User: The target is an mRNA interferase from Spirochaetales.

Target sequence: MMNGEIWWIDFQEPRGSAPAFVRPGIIVQNDELNNSEINTTIVIPITTNCRLADYKGNVFLDKSETKLLKDSVALCTQITTVDKQALLERNSRMSKNSLNEVYQEVFWSLGN

Starting minibinder: GLTLAQQQAVLVGQMMELSGEIDSLKQHLRRPDPGKSPEFYRMVRRMLAETQRAAAGVERELDVVEALMREEAAQ

Co-folded model of the target and the binder:
């Protein structure tokens, strides 16, 4: 996997007997680390609730750009670390422009 | 107490969490696991309905807070 790719990810959240928590996410970890022996990568989760696009820290993603079934929103304030084994299926790769927009919101979310 | 902006931020965070749960439950229904029982998928559908109701409740609260924020800004 590489920086800027969208993957279907098993976010293994403990929810009692609830089903496995599978969602799309954007790989934002540096490729030097992605290609290393480190067992983890850093991701931004994606949701189809497009009402959330209007709030600071969130980025609208057009379905034609993501190749997902619906328009969606990157939740940049929910940046998280996942095990590389949690990456189930590669969906697509973001354009450089869309990825840069995500990075700007990540920087804001980190207090910049 | 919390300011209107702080109340909005809390509700938006709740919406983000509930939206992720809804997306995940819908994915289970879209791609069923043949190793799971019909009872499992009845549970998934029930959980989806419950989570959607919770999200609708949070959305109504958010609408109220944002209406109050618009009133405050118009003063």
């Amino acid at each position: 996997m590489m920086n800027g790719e969208i993957w279907w990810i098993d976010f293994q959240e403990p929810r009692g007997s609830a089903p496995a928590f599978v969602r799309p996410g954007i790989i934002v970890q540096n490729d030097e680390l992605n290609n290393s022996e480190i067992n983890t990568t850093i991701v931004i989760p994606i949701t189809t609730n497009c009402r959330l696009a209007d709030y600071k820290g969130n980025v609208f993603l057009d379905k034609s750009e993501t190749k997902l079934l619906k328009d969606s929103v990157a939740l940049c304030t929910q940046i998280t670390t996942v095990d590389k084994q949690a990456l189930l299926e590669r969906n697509s790769r973001m354009s450089k422009n869309s990825l840069n927009e995500v990075y700007q919101e990540v920087f804001w979310s980190l207090g910049n | 107490g919390l300011t209107l902006a702080q109340q909005q931020a809390v509700l938006v965070g709740q919406m983000m969490e509930l939206s992720g749960e809804i997306d995940s439950l819908k994915q289970h229904l879209r791609r069923p696991d043949p190793g799971k029982s019909p009872e499992f998928y009845r549970m998934v559908r029930r959980m989806l309905a419950e989570t959607q109701r919770a999200a609708a409740g949070v959305e109504r609260e958010l609408d109220v807070v944002e209406a109050l924020m618009r009133e405050e800004a118009a003063q």

Model: Every structure I describe, and every gain, loss or lack of change in binding, is computed rather than measured.

User: Binder E21 and S24 both rest against target F21, and S24 hydrogen-bonds to the backbone of target A20 and V22. Would skipping E21->Y + S24->M mean missing a better binder?

Model: No, drop it; predicted binding declines sharply. No reliable bound arrangement emerges. Methionine cannot reproduce serine's hydroxyl bonds, which may contribute, but the tyrosine could also be responsible.

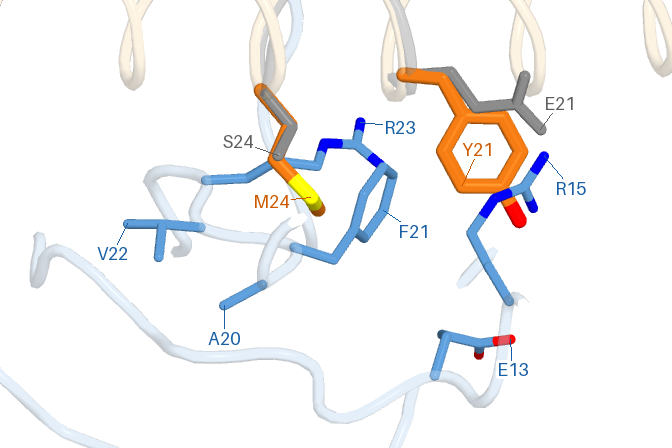
E21->Y + S24->M overlaid on the earlier pose near target A20, F21 and V22, with old side chains gray, new ones orange and target residues blue. In every panel, a dashed line is a polar contact in that particular model; only those that persist from model to model count as bonds in the text.

User: Binder M15 grazes target N49 and L52, while binder F40 lies against target P19. If the design acquires M15->L + F40->K, which way would binding move?

Model: Upward, by prediction, so this becomes the working design. Binder L15 settles against target L52, K40 finds no lasting partner, and binder E59 loses its salt bridge to target R51. Leucine's closer hydrophobic fit may outweigh those losses, though neither edit is tested alone.

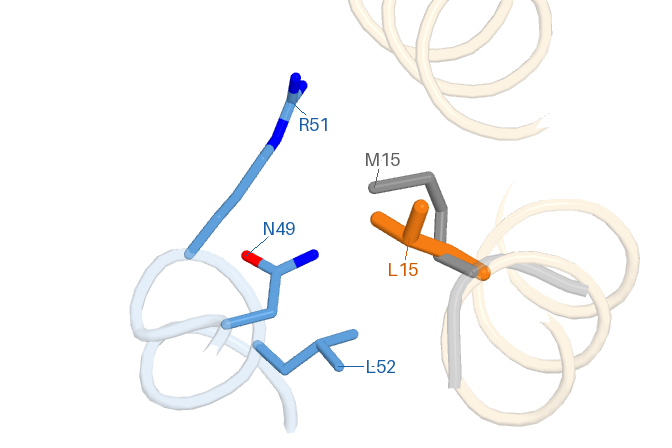
M15->L beside target N49, R51 and L52.

User: Binder E17 just brushes target Q78, and binder L62 sits against target R51 and Y55. Say we introduce E17->T + L62->S. Gain, loss or no real change?

Model: A large predicted loss, with no dependable placement of the binder. Serine is probably too small and polar to cover the tyrosine ring and arginine stem as leucine does, although the threonine may share the blame.

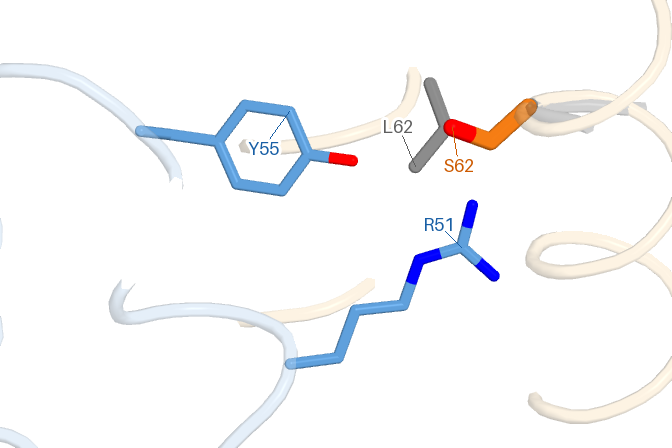
L62->S superimposed on the earlier pose, with target R51 and Y55.

User: Binder E59 hydrogen-bonds to target N49 and, through its backbone, to target R51, which L62 also touches. E59->I + L62->F: keep or toss?

Model: Toss; modelled binding worsens greatly. The complex is too uncertain to read contacts from. Isoleucine cannot form glutamate's side-chain hydrogen bond, and a rigid phenyl ring may fit leucine's space poorly.

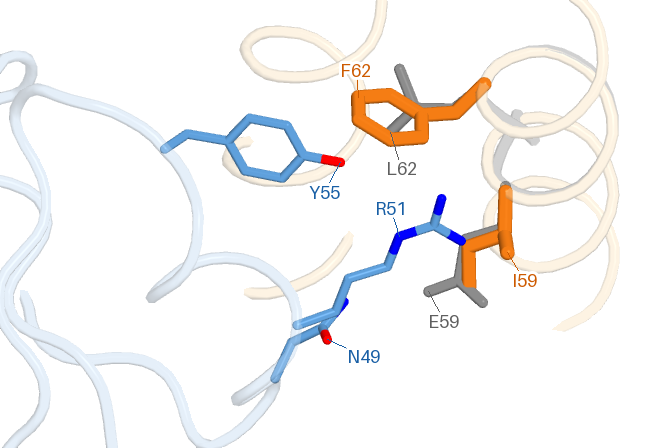
E59->I + L62->F placed on the earlier pose near target N49, R51 and Y55.

User: Binder Q27 leans on target W8 and V22, and L62 still meets target R51 and Y55. Does Q27->L + L62->W represent an improvement?

Model: No, a predicted regression. Binder L27 keeps the same partners, but W62 touches target R51 and L52, leaving Y55. Binder E66 also loses its hold on that tyrosine, while binder M16 picks up target Q78. The bulky tryptophan plausibly disturbs the fit around target Y55.

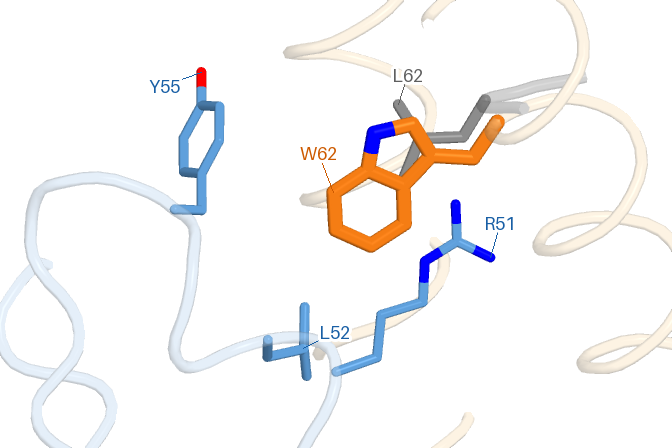
L62->W among target R51, L52 and Y55.

User: Binder M43 has no consistent target contact, while binder D63 forms a salt bridge with target R51. Tell me if M43->N + D63->Q compromises binding.

Model: Yes, predicted binding is severely compromised, and no convincing complex forms. Removing a negative charge beside the arginine is a plausible cause. Asparagine also tends to support a helix less well than methionine.

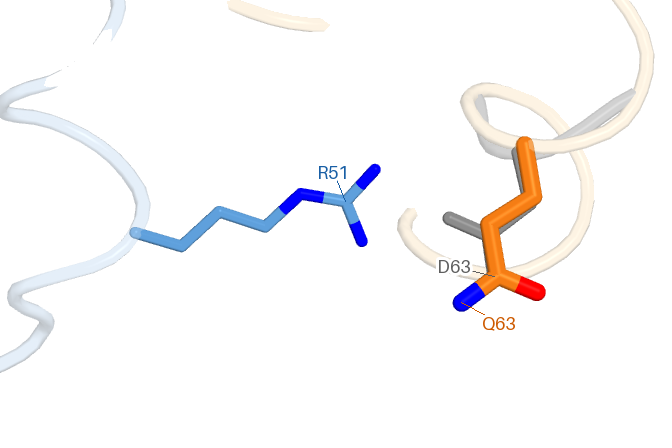
D63->Q mapped onto the earlier pose beside target R51.

User: Binder Q8 touches target Y55, and binder D23 hydrogen-bonds to target T47 and T48, including the latter's backbone. I'm tempted to drop Q8->E + D23->S. Would I miss a better binder?

Model: No, drop it; computed binding falls steeply, leaving the binder's position unresolved. Serine probably lacks the reach to replace a carboxylate spanning both threonines. The effect of the new charge at binder position 8 cannot be separated out.

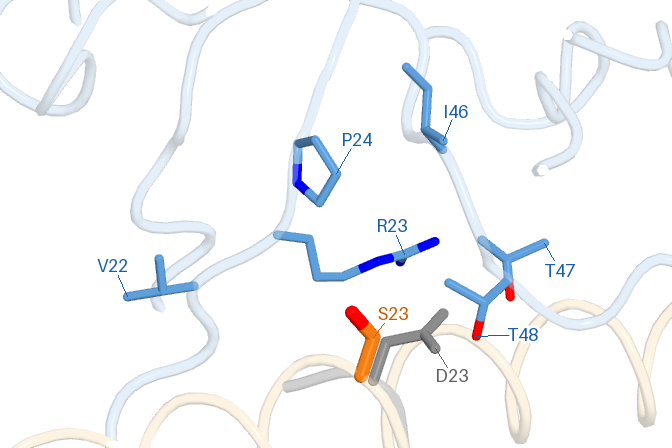
D23->S overlaid on the earlier pose near target I46, T47 and T48.

User: Binder M16 nestles against target L52 and L75, and binder V44 against target P19. Where would M16->K + V44->I take binding?

Model: Far downward, the predictions suggest. They give no trustworthy bound structure. Valine to isoleucine is a conservative step, so the likelier problem is placing a charged lysine against hydrophobic leucines, where it would have to shed water.

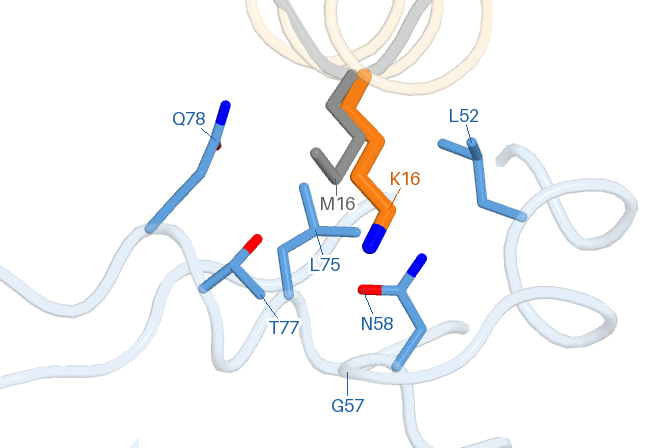
M16->K set on the earlier pose among target L52, L75 and Q78.

User: Binder M47 contacts target A18 and P19, and D63 pairs with target R51. Say we build in M47->L + D63->E. Gain, loss or neither?

Model: Loss, and a large one by prediction. Binder L47 only skims target A18, and E63 hardly meets target R51. Both edits preserve chemical class yet lose contacts, which suggests that side-chain length and shape matter here.

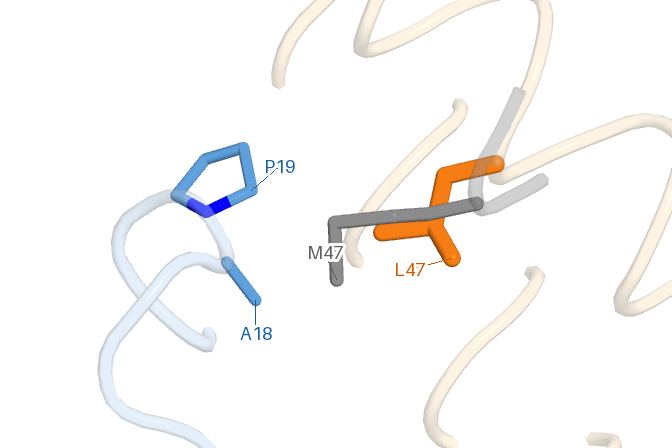
M47->L next to target A18 and P19.

User: Binder Q27 lies against target W8 and V22, while K40 has no regular partner. Q27->E + K40->F: keep or toss?

Model: Keep; predicted binding improves greatly, making this the working design. The restored F40 covers target P19, E27 retains target W8, and binder R30 gains target L69. Binder E21 loses a salt bridge to target R15, and binder M47 leaves target A18. Aromatic rings stack well on proline, which may explain the gain, but the glutamate could contribute too.

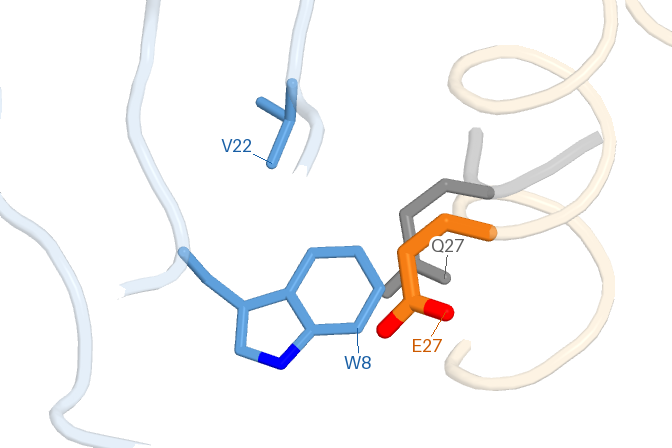
Q27->E alongside target W8 and V22.

User: Binder E21 rests on target F21, and binder K26 sits near the like charge of target K70. Is E21->R + K26->N an improvement?

Model: Yes, a predicted improvement, and both edits join the working design. Binder R21 keeps the ring contact and adds a hydrogen bond to target Q12, while N26 has no persistent contact. Binder E59 regains its salt bridge to target R51, and L62 its contact with target Y55. Both the added bond and relief of lysine repulsion may help.

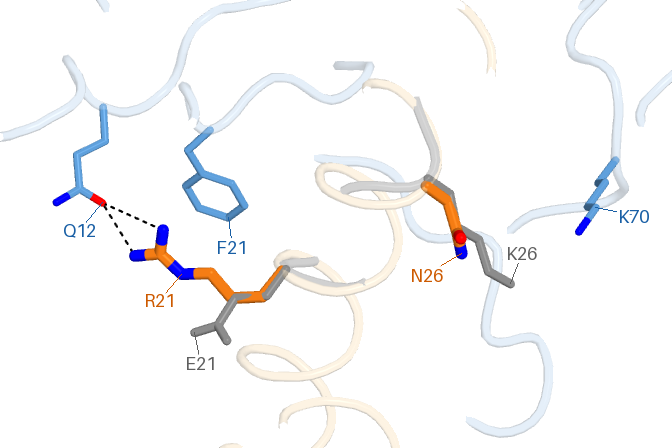
E21->R + K26->N with target Q12, F21 and K70.

User: Binder R21 now engages target Q12 and F21, whereas M43 only grazes target S17, A18 and P19. Tell me if R21->F + M43->Y compromises binding.

Model: Yes, it is expected to weaken. The new phenylalanine touches target F21 but cannot hydrogen-bond to Q12. Binder Y43 reaches target P19, while E59 trades its salt bridge with target R51 for simple contact. The extra packing apparently fails to repay the lost polar interactions.

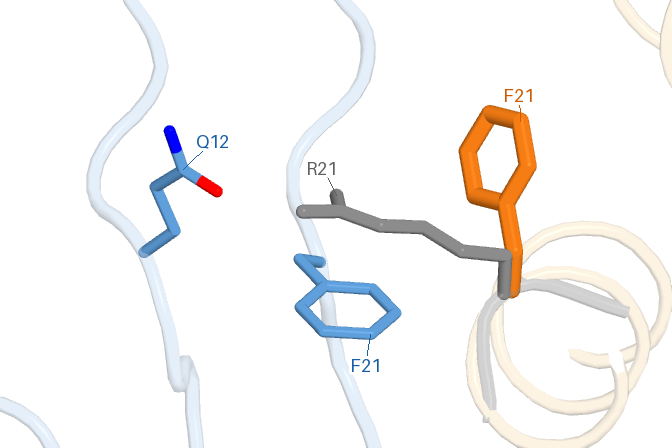
Binder edit R21->F beside target Q12 and F21.

User: Binder L15 touches target L52, and E59 bonds with target N49 and R51. Would leaving out L15->H + E59->Q cost me a better binder?

Model: No, leave it out; modelled binding is far weaker. Binder H15 keeps target L52 and hydrogen-bonds to N49, but Q59 merely lies against target R51. Binder Q8 and L62 lose target Y55, and L62 also loses target R51. Removing the salt bridge may loosen this whole patch, though histidine could also shift it.

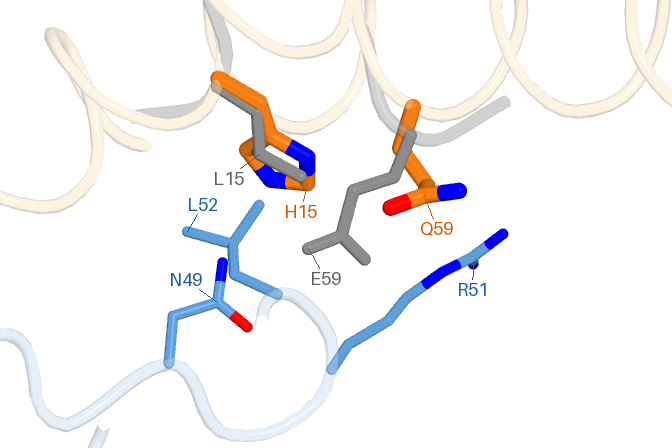
L15->H + E59->Q near target N49, R51 and L52.

User: Binder F40 covers target P19. Binder E66 forms a salt bridge with target R51, and both touches and hydrogen-bonds to target Y55. If the working design acquires F40->Q + E66->K, which way does binding go?

Model: Steeply downward, as computed. Binder Q40 holds nothing steadily, and K66 only brushes target D54 and Y55. Binder R21, R30 and L62 lose their packing against target F21, L69 and R51, respectively. Reversing a charge beside the arginine while uncovering the proline probably weakens both ends of the interface.

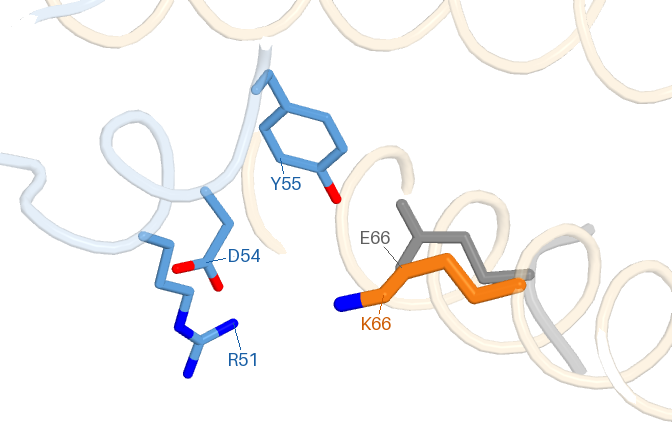
E66->K near target R51, D54 and Y55.

User: Binder L15 meets target L52, and L62 meets target R51 and Y55. Suppose we make L15->F + L62->E. Gain, loss or no change?

Model: A heavy predicted loss, without a credible docked arrangement. Although glutamate might attract the arginine, binder position 62 seems to need leucine's nonpolar shape. Phenylalanine may also crowd position 15.

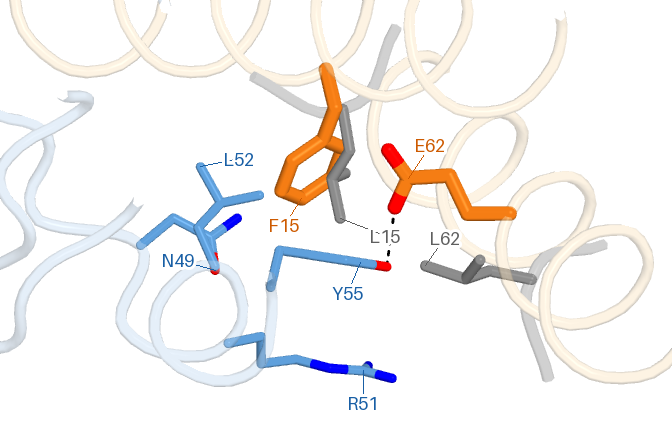
L15->F + L62->E with target N49, R51, L52 and Y55.

User: Binder S24 hydrogen-bonds to the backbone of target A20 and V22 and touches target F21 and V22. Binder M43 skims the target loop from S17 to P19. S24->M + M43->K: keep or toss?

Model: Toss; expected binding worsens. Binder M24 retains only target F21, and K43 has no stable partner. Binder E27 and E59 gain packing against target V22 and R51, but binder R21, R30 and V44 slip off target F21, L69 and P19. Losing serine's backbone bonds is a likely cause, consistent with the earlier design carrying S24->M, though neither isolates it.

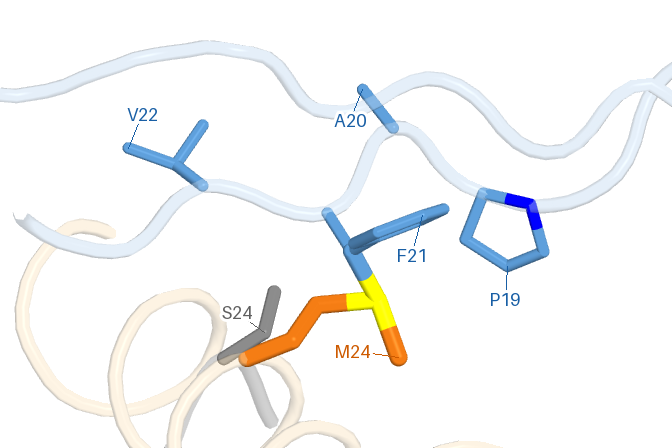
S24->M beside target P19, A20, F21 and V22.

User: Binder L15 rests against target L52, and D23 bonds to target T47 and T48. Does L15->K + D23->P improve binding?

Model: No, it is a major predicted regression, with no well-defined binding mode. Proline removes the carboxylate and may kink the first helix, while lysine brings charge to a hydrophobic contact. Either could be enough.

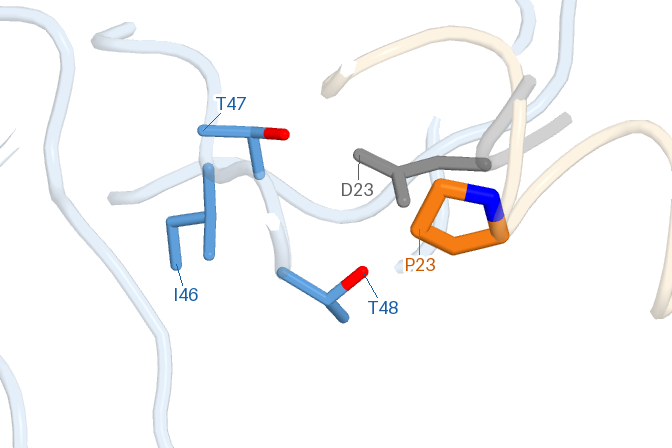
D23->P superimposed on the earlier pose beside target I46, T47 and T48.

User: Which design comes out best, and what does this target want from a binder?

Model: The best carries M15->L + E21->R + K26->N + Q27->E, with F40 restored. It is predicted to bind far better than the start, with a confidently modelled interface.

Final sequence: GLTLAQQQAVLVGQLMELSGRIDSLNEHLRRPDPGKSPEFYRMVRRMLAETQRAAAGVERELDVVEALMREEAAQ

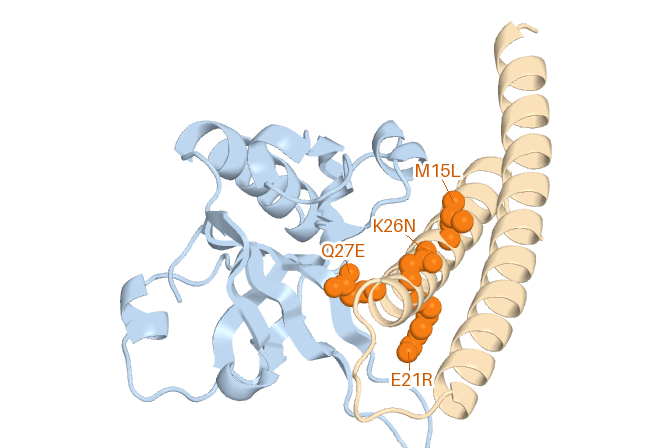
The whole final complex, with the target pale blue, the binder pale orange and side chains that differ from the start as orange spheres.

Because the edits come in pairs, preferences at single positions are inferences. On the binder's first helix, the predictions favor hydrophobic L15 and M16 against target L52, aspartate at 23 for target T47 and T48, and a small hydroxyl at 24 for the target backbone. They also favor arginine at 21 reaching target Q12, a neutral residue at 26 near target K70, and glutamate at 27 beside target W8. Binder V12, S19, H28, R30 and R31 make contacts too, but are never varied.

On the second helix, they favor binder F40, V44 and M47 around target P19, and acidic E59, D63 and E66 around target R51, with binder L62 against target R51 and Y55.

They disfavor designs that neutralize, lengthen or reverse those acids, put lysine against target L52, replace the hydrogen-bonding side chains at binder positions 23 and 24, or swap binder L62 for something small, charged or aromatic.